Interviewer: The target is the bacterial protein Darcynin: MSEPAPSQNITVFMLIKTTPAWLALPPKARFAFFDAHVRPLLAARPQVRLRYFDAEFYTARCTDVMMWETSDQSAYRAIVEELRETLFWDHYFQIVEIVPAVEDAYADHYDQDRIA

The starting minibinder is: SEEEEFRRRLEEYKKELVEKMREIVASAVDPEVYERLAQSVVGRRMARMEEAGGDLEAMEEIFDDGMARLGRIQPQAEEERAAREEARRERAR

Modelled complex:
Amino acid sequence: MSEPAPSQNITVFMLIKTTPAWLALPPKARFAFFDAHVRPLLAARPQVRLRYFDAEFYTARCTDVMMWETSDQSAYRAIVEELRETLFWDHYFQIVEIVPAVEDAYADHYDQDRIA
Amino acid sequence: SEEEEFRRRLEEYKKELVEKMREIVASAVDPEVYERLAQSVVGRRMARMEEAGGDLEAMEEIFDDGMARLGRIQPQAEEERAAREEARRERAR
């Protein structure tokens, strides 16, 4: 079946690191910030899924990893544009790196079972 | 004229956005960060309002969006001030 466009599912790993401004907020204010400024962006574009991971236990490079998944890259870009107009971007979190990836593209290309 | 009304409304909206931005910066512990963010929000909307080309309804929508975004930024400046004050009190103990 070729009716749907070829899957252009992309996973974007956004490596972020908390800043002193974020750490100065009490935990209640941190959760309130996410509820007011981040969660609505996701709610507006449900075709983009986010998983949020704590990384500080395993690396000094970043403190958190945001894993974005979507087949609609324009929706992902729209969320990022909105996010850049909040204090998330470069004030509460340093954006350390953004790594786009495609899950098991090699296996899919050769029509084989995925590694995992 | 329609062009004259558009220009008059445009200047009014620009002034209101700038005034709101300045209010936010004045309340911020770190005004430079808030100034950069607010200038980006305001500057983008000012450019879009200019590009509305006489469409007063579109211009008003862009203005309302800008004010709403600045309205969401302002409480963060106040919250950061409160957190700074609390941290200062903790150090003084």
């Amino acid at each position: 079946m070729s009716e749907p466009a070829p899957s252009q599912n992309i996973t974007v790993f956004m490596l972020i690191k908390t800043t002193p401004a974020w750490l100065a907020l009490p935990p209640k204010a941190r959760f309130a910030f996410f509820d007011a400024h981040v969660r609505p962006l996701l709610a507006a574009r449900p075709q983009v899924r986010l998983r949020y991971f704590d990384a500080e236990f395993y690396t000094a490079r970043c403190t958190d990893v945001m894993m974005w998944e979507t087949s609609d890259q324009s929706a992902y870009r729209a969320i990022v544009e909105e996010l850049r107009e909040t204090l998330f971007w470069d004030h509460y979190f340093q954006i350390v790196e953004i790594v786009p990836a495609v899950e098991d593209a090699y296996a899919d290309h050769y029509d084989q079972d995925r590694i995992a | 004229s329609e062009e004259e009304e558009f220009r008059r409304r445009l200047e009014e909206y620009k002034k209101e956005l700038v005034e709101k931005m300045r209010e936010i910066v004045a309340s911020a512990v770190d005004p430079e960060v808030y100034e950069r963010l607010a200038q980006s929000v305001v500057g983008r909307r000012m450019a879009r309002m200019e590009e509305a080309g006489g469409d007063l309804e579109a211009m008003e929508e862009i203005f309302d969006d800008g004010m709403a975004r600045l309205g969401r930024i302002q409480p963060q400046a106040e919250e950061e001030r409160a957190a700074r004050e609390e941290a200062r009190r903790e150090r003084a103990r």

Designer: All structures and binding effects here are computed, and confirming them would take experiments.

Interviewer: What happens in the first round, with the binder replacements L to V at position 37 and S to R at position 40?

Designer: Both sit in helix 2, where L37 rests against the target's E85 and L87, and S40 has no stable contact. The result is a large predicted gain, and this design becomes the parent. V37 meets the target's E85 and T86, while R40 lies along its R84 and E85 and hydrogen-bonds to the R84 backbone. That bond may outweigh the repulsion between the arginines, though neither replacement is tested alone.

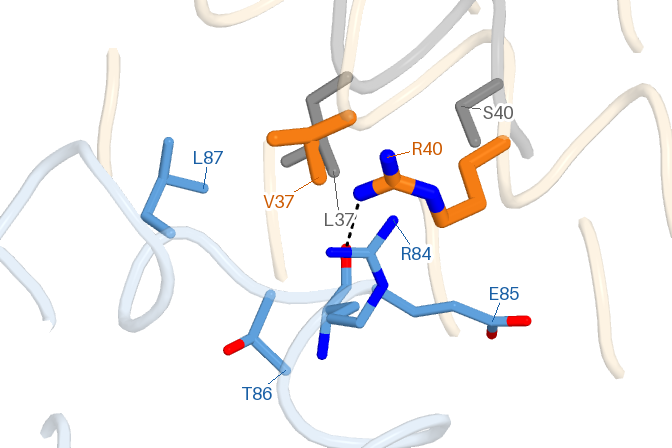
L to V at position 37 and S to R at position 40, with old side chains gray, new ones orange and target R84, E85, T86 and L87 blue. The close-ups each come from a single predicted structure, whose polar contacts are dashed; the discussion ignores those that don't recur across predictions.

Interviewer: What about R to K at position 40 with R to E at position 69?

Designer: R40 has that backbone bond, and R69, in helix 3, forms salt bridges with the target's E82 and E85. Predicted affinity is far lower. No reliable binding arrangement emerges, but lysine may not reproduce arginine's hydrogen bonding, and glutamate may repel the acidic patch.

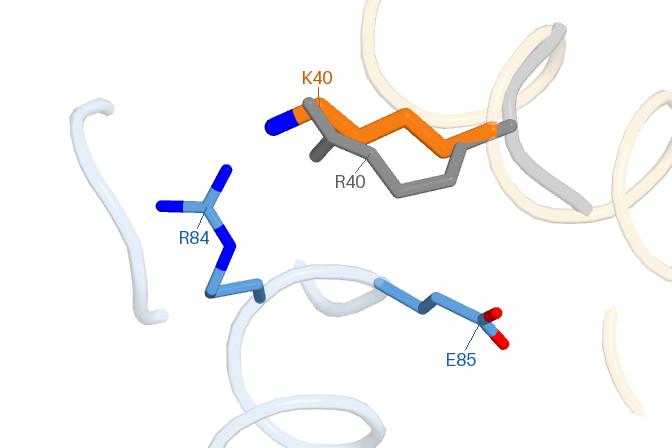
R to K at position 40, beside target R84 and E85.

Interviewer: And R to N at position 45 with E to D at position 80?

Designer: R45, in helix 2, pairs with the target's E85, while E80, in helix 3, hydrogen-bonds to its H91 and Y92. This variant is predicted to bind far worse. Its placement is uncertain; both shorter side chains may fail to reach their partners.

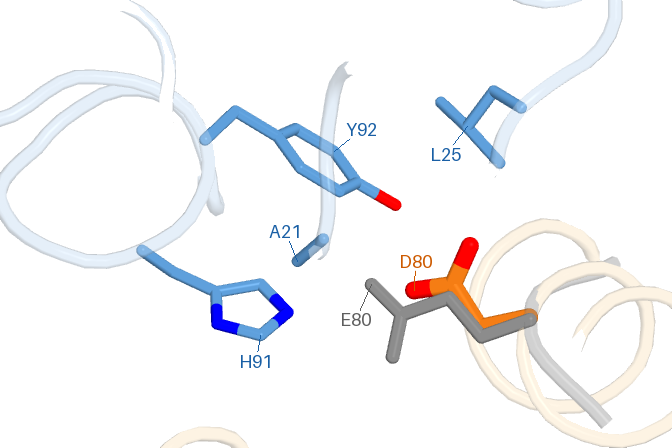
E to D at position 80, overlaid on the parent's pose near target H91 and Y92.

Interviewer: How about R to Y at position 36 and E to L at position 80?

Designer: R36, in helix 2, only grazes the target's W89 and D90, whereas E80 bonds to its H91 and Y92. There is a large predicted loss, with no dependable model of the complex. Leucine's side chain cannot hydrogen-bond, which may contribute.

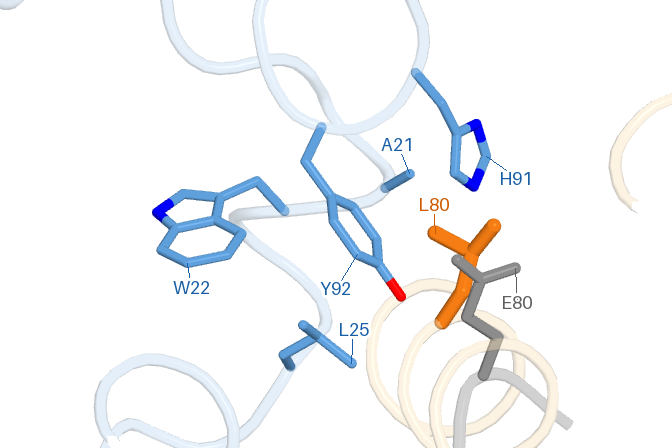
E to L at position 80, overlaid on the parent's pose near target W22, H91 and Y92.

Interviewer: What comes of R to N at position 44 and R to E at position 72?

Designer: R44, in helix 2, forms salt bridges with the target's E81 and E85 and bonds to the E81 backbone. R72, in helix 3, brushes the target's A36 and H37. The pair is expected to reduce affinity. E72 settles against that histidine, but N44 hardly reaches the target's E85, so the lost charge pairing is a likely cause.

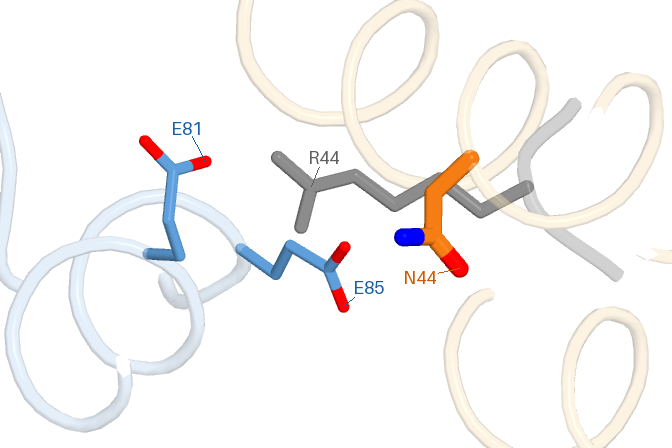
R to N at position 44, with target E81 and E85.

Interviewer: Next is Y to I at position 34 with V to K at position 37.

Designer: Y34, in helix 2, touches the target's L87, and V37 its E85 and T86. Predicted affinity is about unchanged, so the parent stays. I34 keeps the leucine contact, and K37 hydrogen-bonds to the target backbone at R84, T86 and W89. However, the binder's R40 and R44 lose their backbone bonds, perhaps making this an even trade.

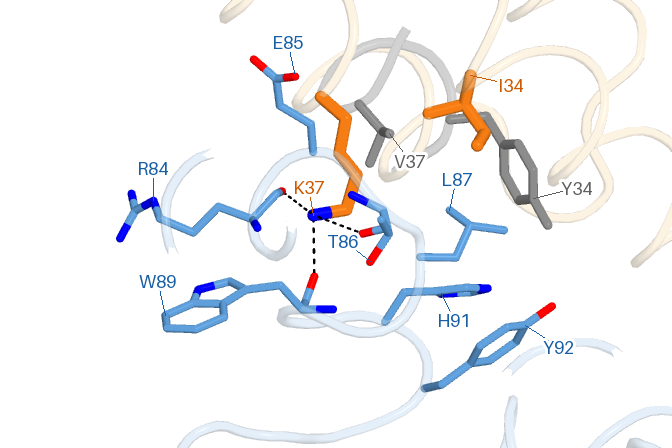
Y to I at position 34 and V to K at position 37, near target R84, T86, L87 and W89.

Interviewer: And Y to F at position 34 with E to L at position 80?

Designer: Y34 leans on the target's L87, and E80 engages its H91 and Y92. The variant is far inferior by the score. F34 preserves its contact, but L80 only skims the two rings, and the binder shifts. This again suggests that the glutamate's hydrogen bonds help position it.

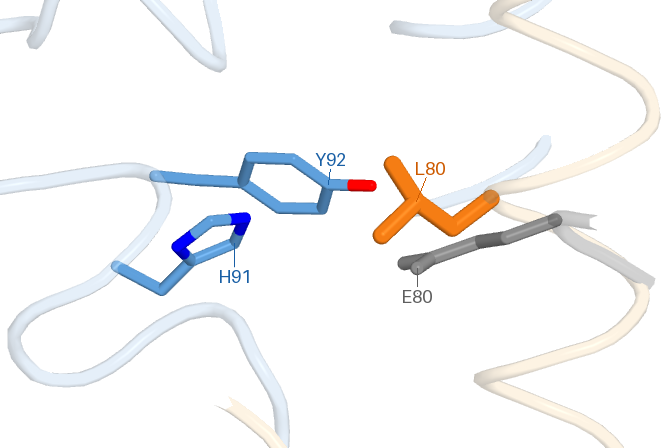
E to L at position 80, with the parent overlaid on the new pose beside target H91 and Y92.

Interviewer: What about V to L at position 37 and R to L at position 40?

Designer: V37 contacts the target's E85 and T86, and R40 bonds to its R84 backbone. This design is predicted to bind worse. L37 regains the target's L87, but L40 makes only faint contact, so the added packing probably cannot repay the missing hydrogen bond.

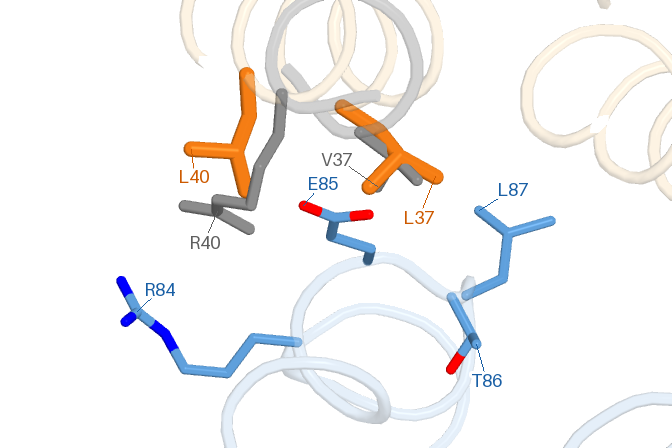
V to L at position 37 and R to L at position 40, along target R84 through L87.

Interviewer: How do R to K at position 36 and V to T at position 41 fare?

Designer: R36 lightly touches the target's W89 and D90, and V41, in helix 2, sits against its E85. The predicted loss is large, even though K36 gains a salt bridge to that aspartate. T41 nearly loses the target's E85, and the binder's V37 no longer packs there. A hydroxyl may be unwelcome in this snug spot, though the contacts hardly explain so large a drop.

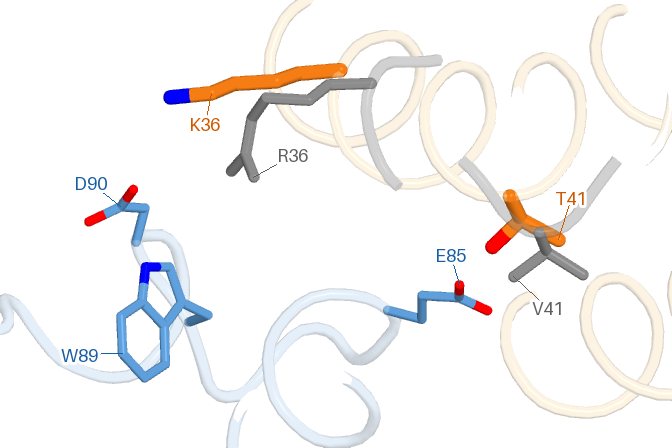
R to K at position 36 and V to T at position 41, with target E85, W89 and D90.

Interviewer: And V to L at position 33 with E to L at position 80?

Designer: V33, in helix 2, and E80 both contact the target's H91, and E80 also its Y92. Predicted affinity is much lower, and no clear docking emerges. All three variants with L80 fare poorly, which casts suspicion on it without isolating it.

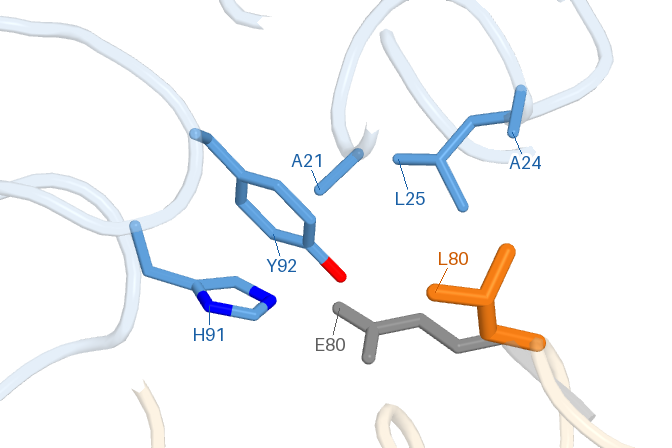
E to L at position 80, near target L25, H91 and Y92.

Interviewer: What follows from R to Y at position 69 and Q to R at position 76?

Designer: R69 pairs with the target's E82 and E85, while Q76, in helix 3, touches its F33 and bonds to its Y92. These replacements are expected to reduce affinity sharply. The geometry is unresolved, but arginine may be too long and too charged for that largely hydrophobic patch.

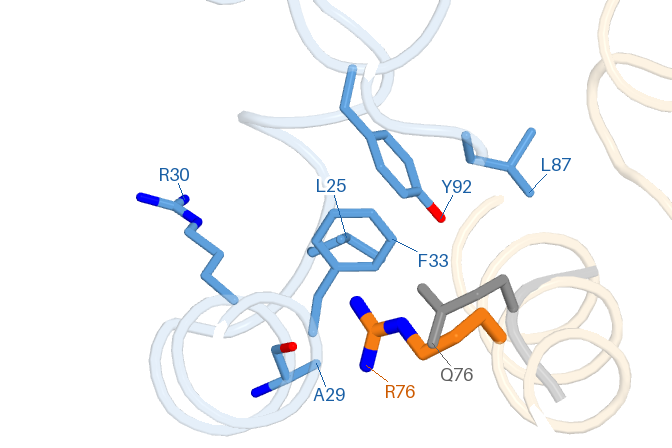
Q to R at position 76, overlaid on the parent's pose near target F33, L87 and Y92.

Interviewer: Suppose R to Y at position 69 comes with E to W at position 80?

Designer: That gives up salt bridges to the target's E82 and E85 and hydrogen bonds to its H91 and Y92. The design is predicted to bind much worse. Without a trustworthy complex, crowding by the bulky rings is only a guess.

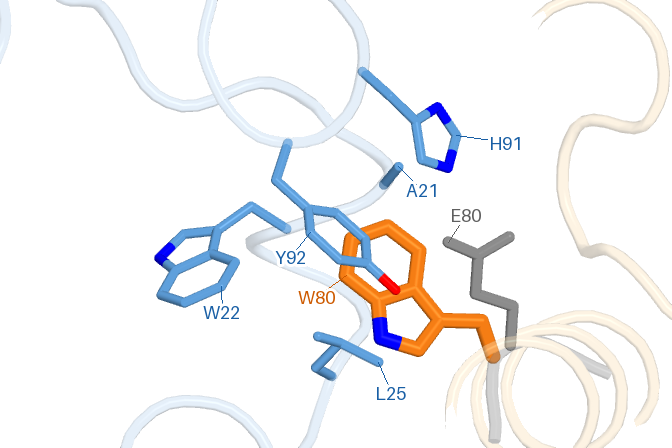
E to W at position 80, overlaid on the parent's pose near target W22, H91 and Y92.

Interviewer: What about R to M at position 36 and E to I at position 79?

Designer: R36 grazes the target's W89 and D90, and E79, in helix 3, rests on its L25 and A29. The two designs are about level by the score, and the parent is kept. M36 has no lasting contact and I79 only slight ones, suggesting that both positions are peripheral.

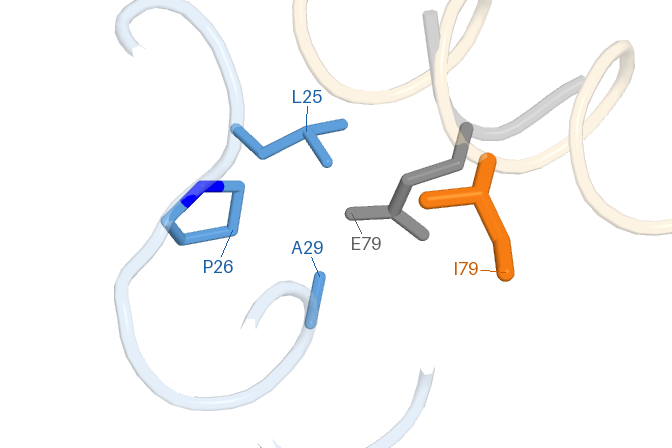
E to I at position 79, beside target L25, P26 and A29.

Interviewer: And R to F at position 36 with Q to M at position 76?

Designer: R36 has just those light contacts, while Q76 meets the target's F33 and bonds to its Y92. This brings a large predicted loss, and the binder cannot be placed reliably. Methionine is near glutamine's size but lacks its amide, so hydrogen bonding may matter here, although F36 could share the blame.

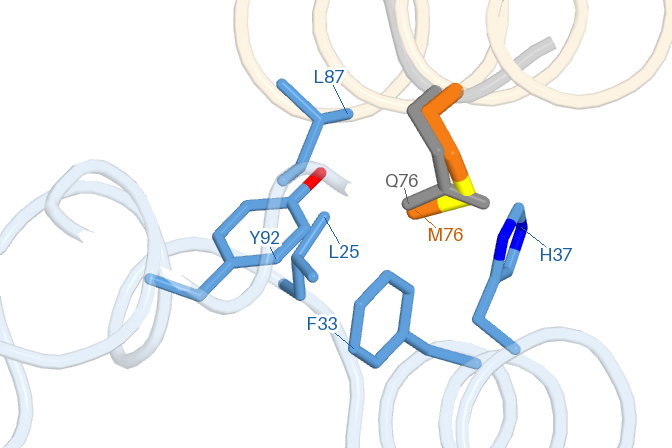
Q to M at position 76, among target F33, H37, L87 and Y92.

Interviewer: How about R to T at position 69 and P to A at position 75?

Designer: R69 bridges to the target's E82 and E85, and P75, in helix 3, has no regular partner. Predicted affinity is higher, making this the new parent. T69 lies against the target's E85, and the binder's Q76 now reaches the target's H37, T86 and L87, hydrogen-bonding to that leucine's backbone. Removing proline may let the helix seat better, or the smaller threonine may allow a closer approach.

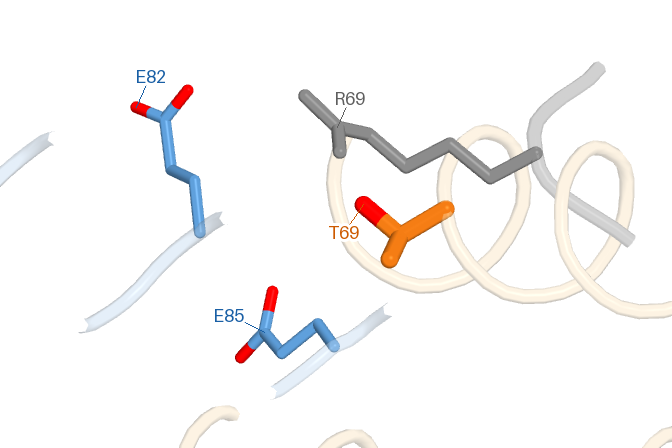
R to T at position 69, with target E82 and E85.

Interviewer: What happens with Y to G at position 34 and V to A at position 41?

Designer: Y34 contacts the target's L87, and V41 its E85. The pair is expected to enhance affinity and is carried forward. G34 has no stable contact, while A41 still meets that glutamate. The binder's V37, I73 and R84 gain contacts with the target's T86, E85 and A24, respectively. Less bulk may let both helices settle closer.

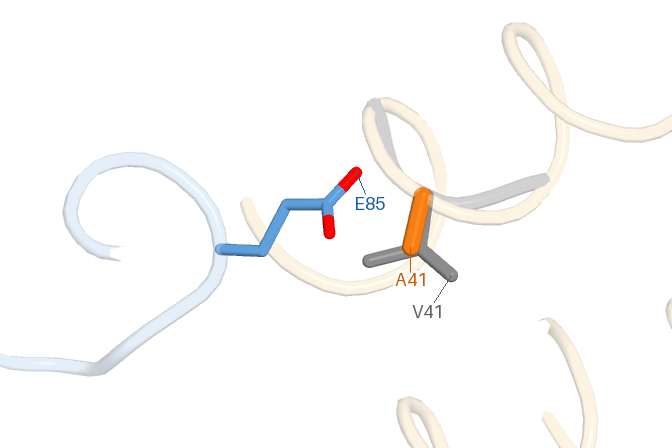
V to A at position 41, against target E85.

Interviewer: Which design is best overall?

Designer: This one, which is predicted to bind far better than the start. It carries G34, V37, R40, A41, T69 and A75: SEEEEFRRRLEEYKKELVEKMREIVASAVDPEVGERVAQRAVGRRMARMEEAGGDLEAMEEIFDDGMATLGRIQAQAEEERAAREEARRERAR

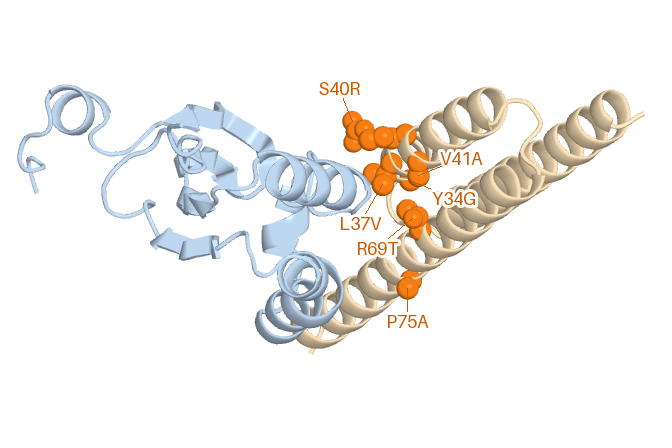
The final complex, with the target pale blue, the binder pale orange and side chains that differ from the start as orange spheres.

Interviewer: So what does this target want from a binder?

Designer: On helix 2, the predictions favor arginines: R44 and R45 to complement the target's acidic E81 and E85 patch, and R40 to bond to its R84 backbone. Around the target's E85, they favor compact binder residues such as V37, A41 and T69. On helix 3, they favor side chains that both pack and hydrogen-bond, with Q76 by the target's F33 and L87, and E80 at its H91 and Y92.

They argue against shortening the binder's E80 or making it hydrophobic, replacing its Q76, removing those three arginines, or putting threonine at position 41. Its original Y34, R69 and P75 appear dispensable. Because every round pairs two replacements, each of these single-position preferences remains an inference.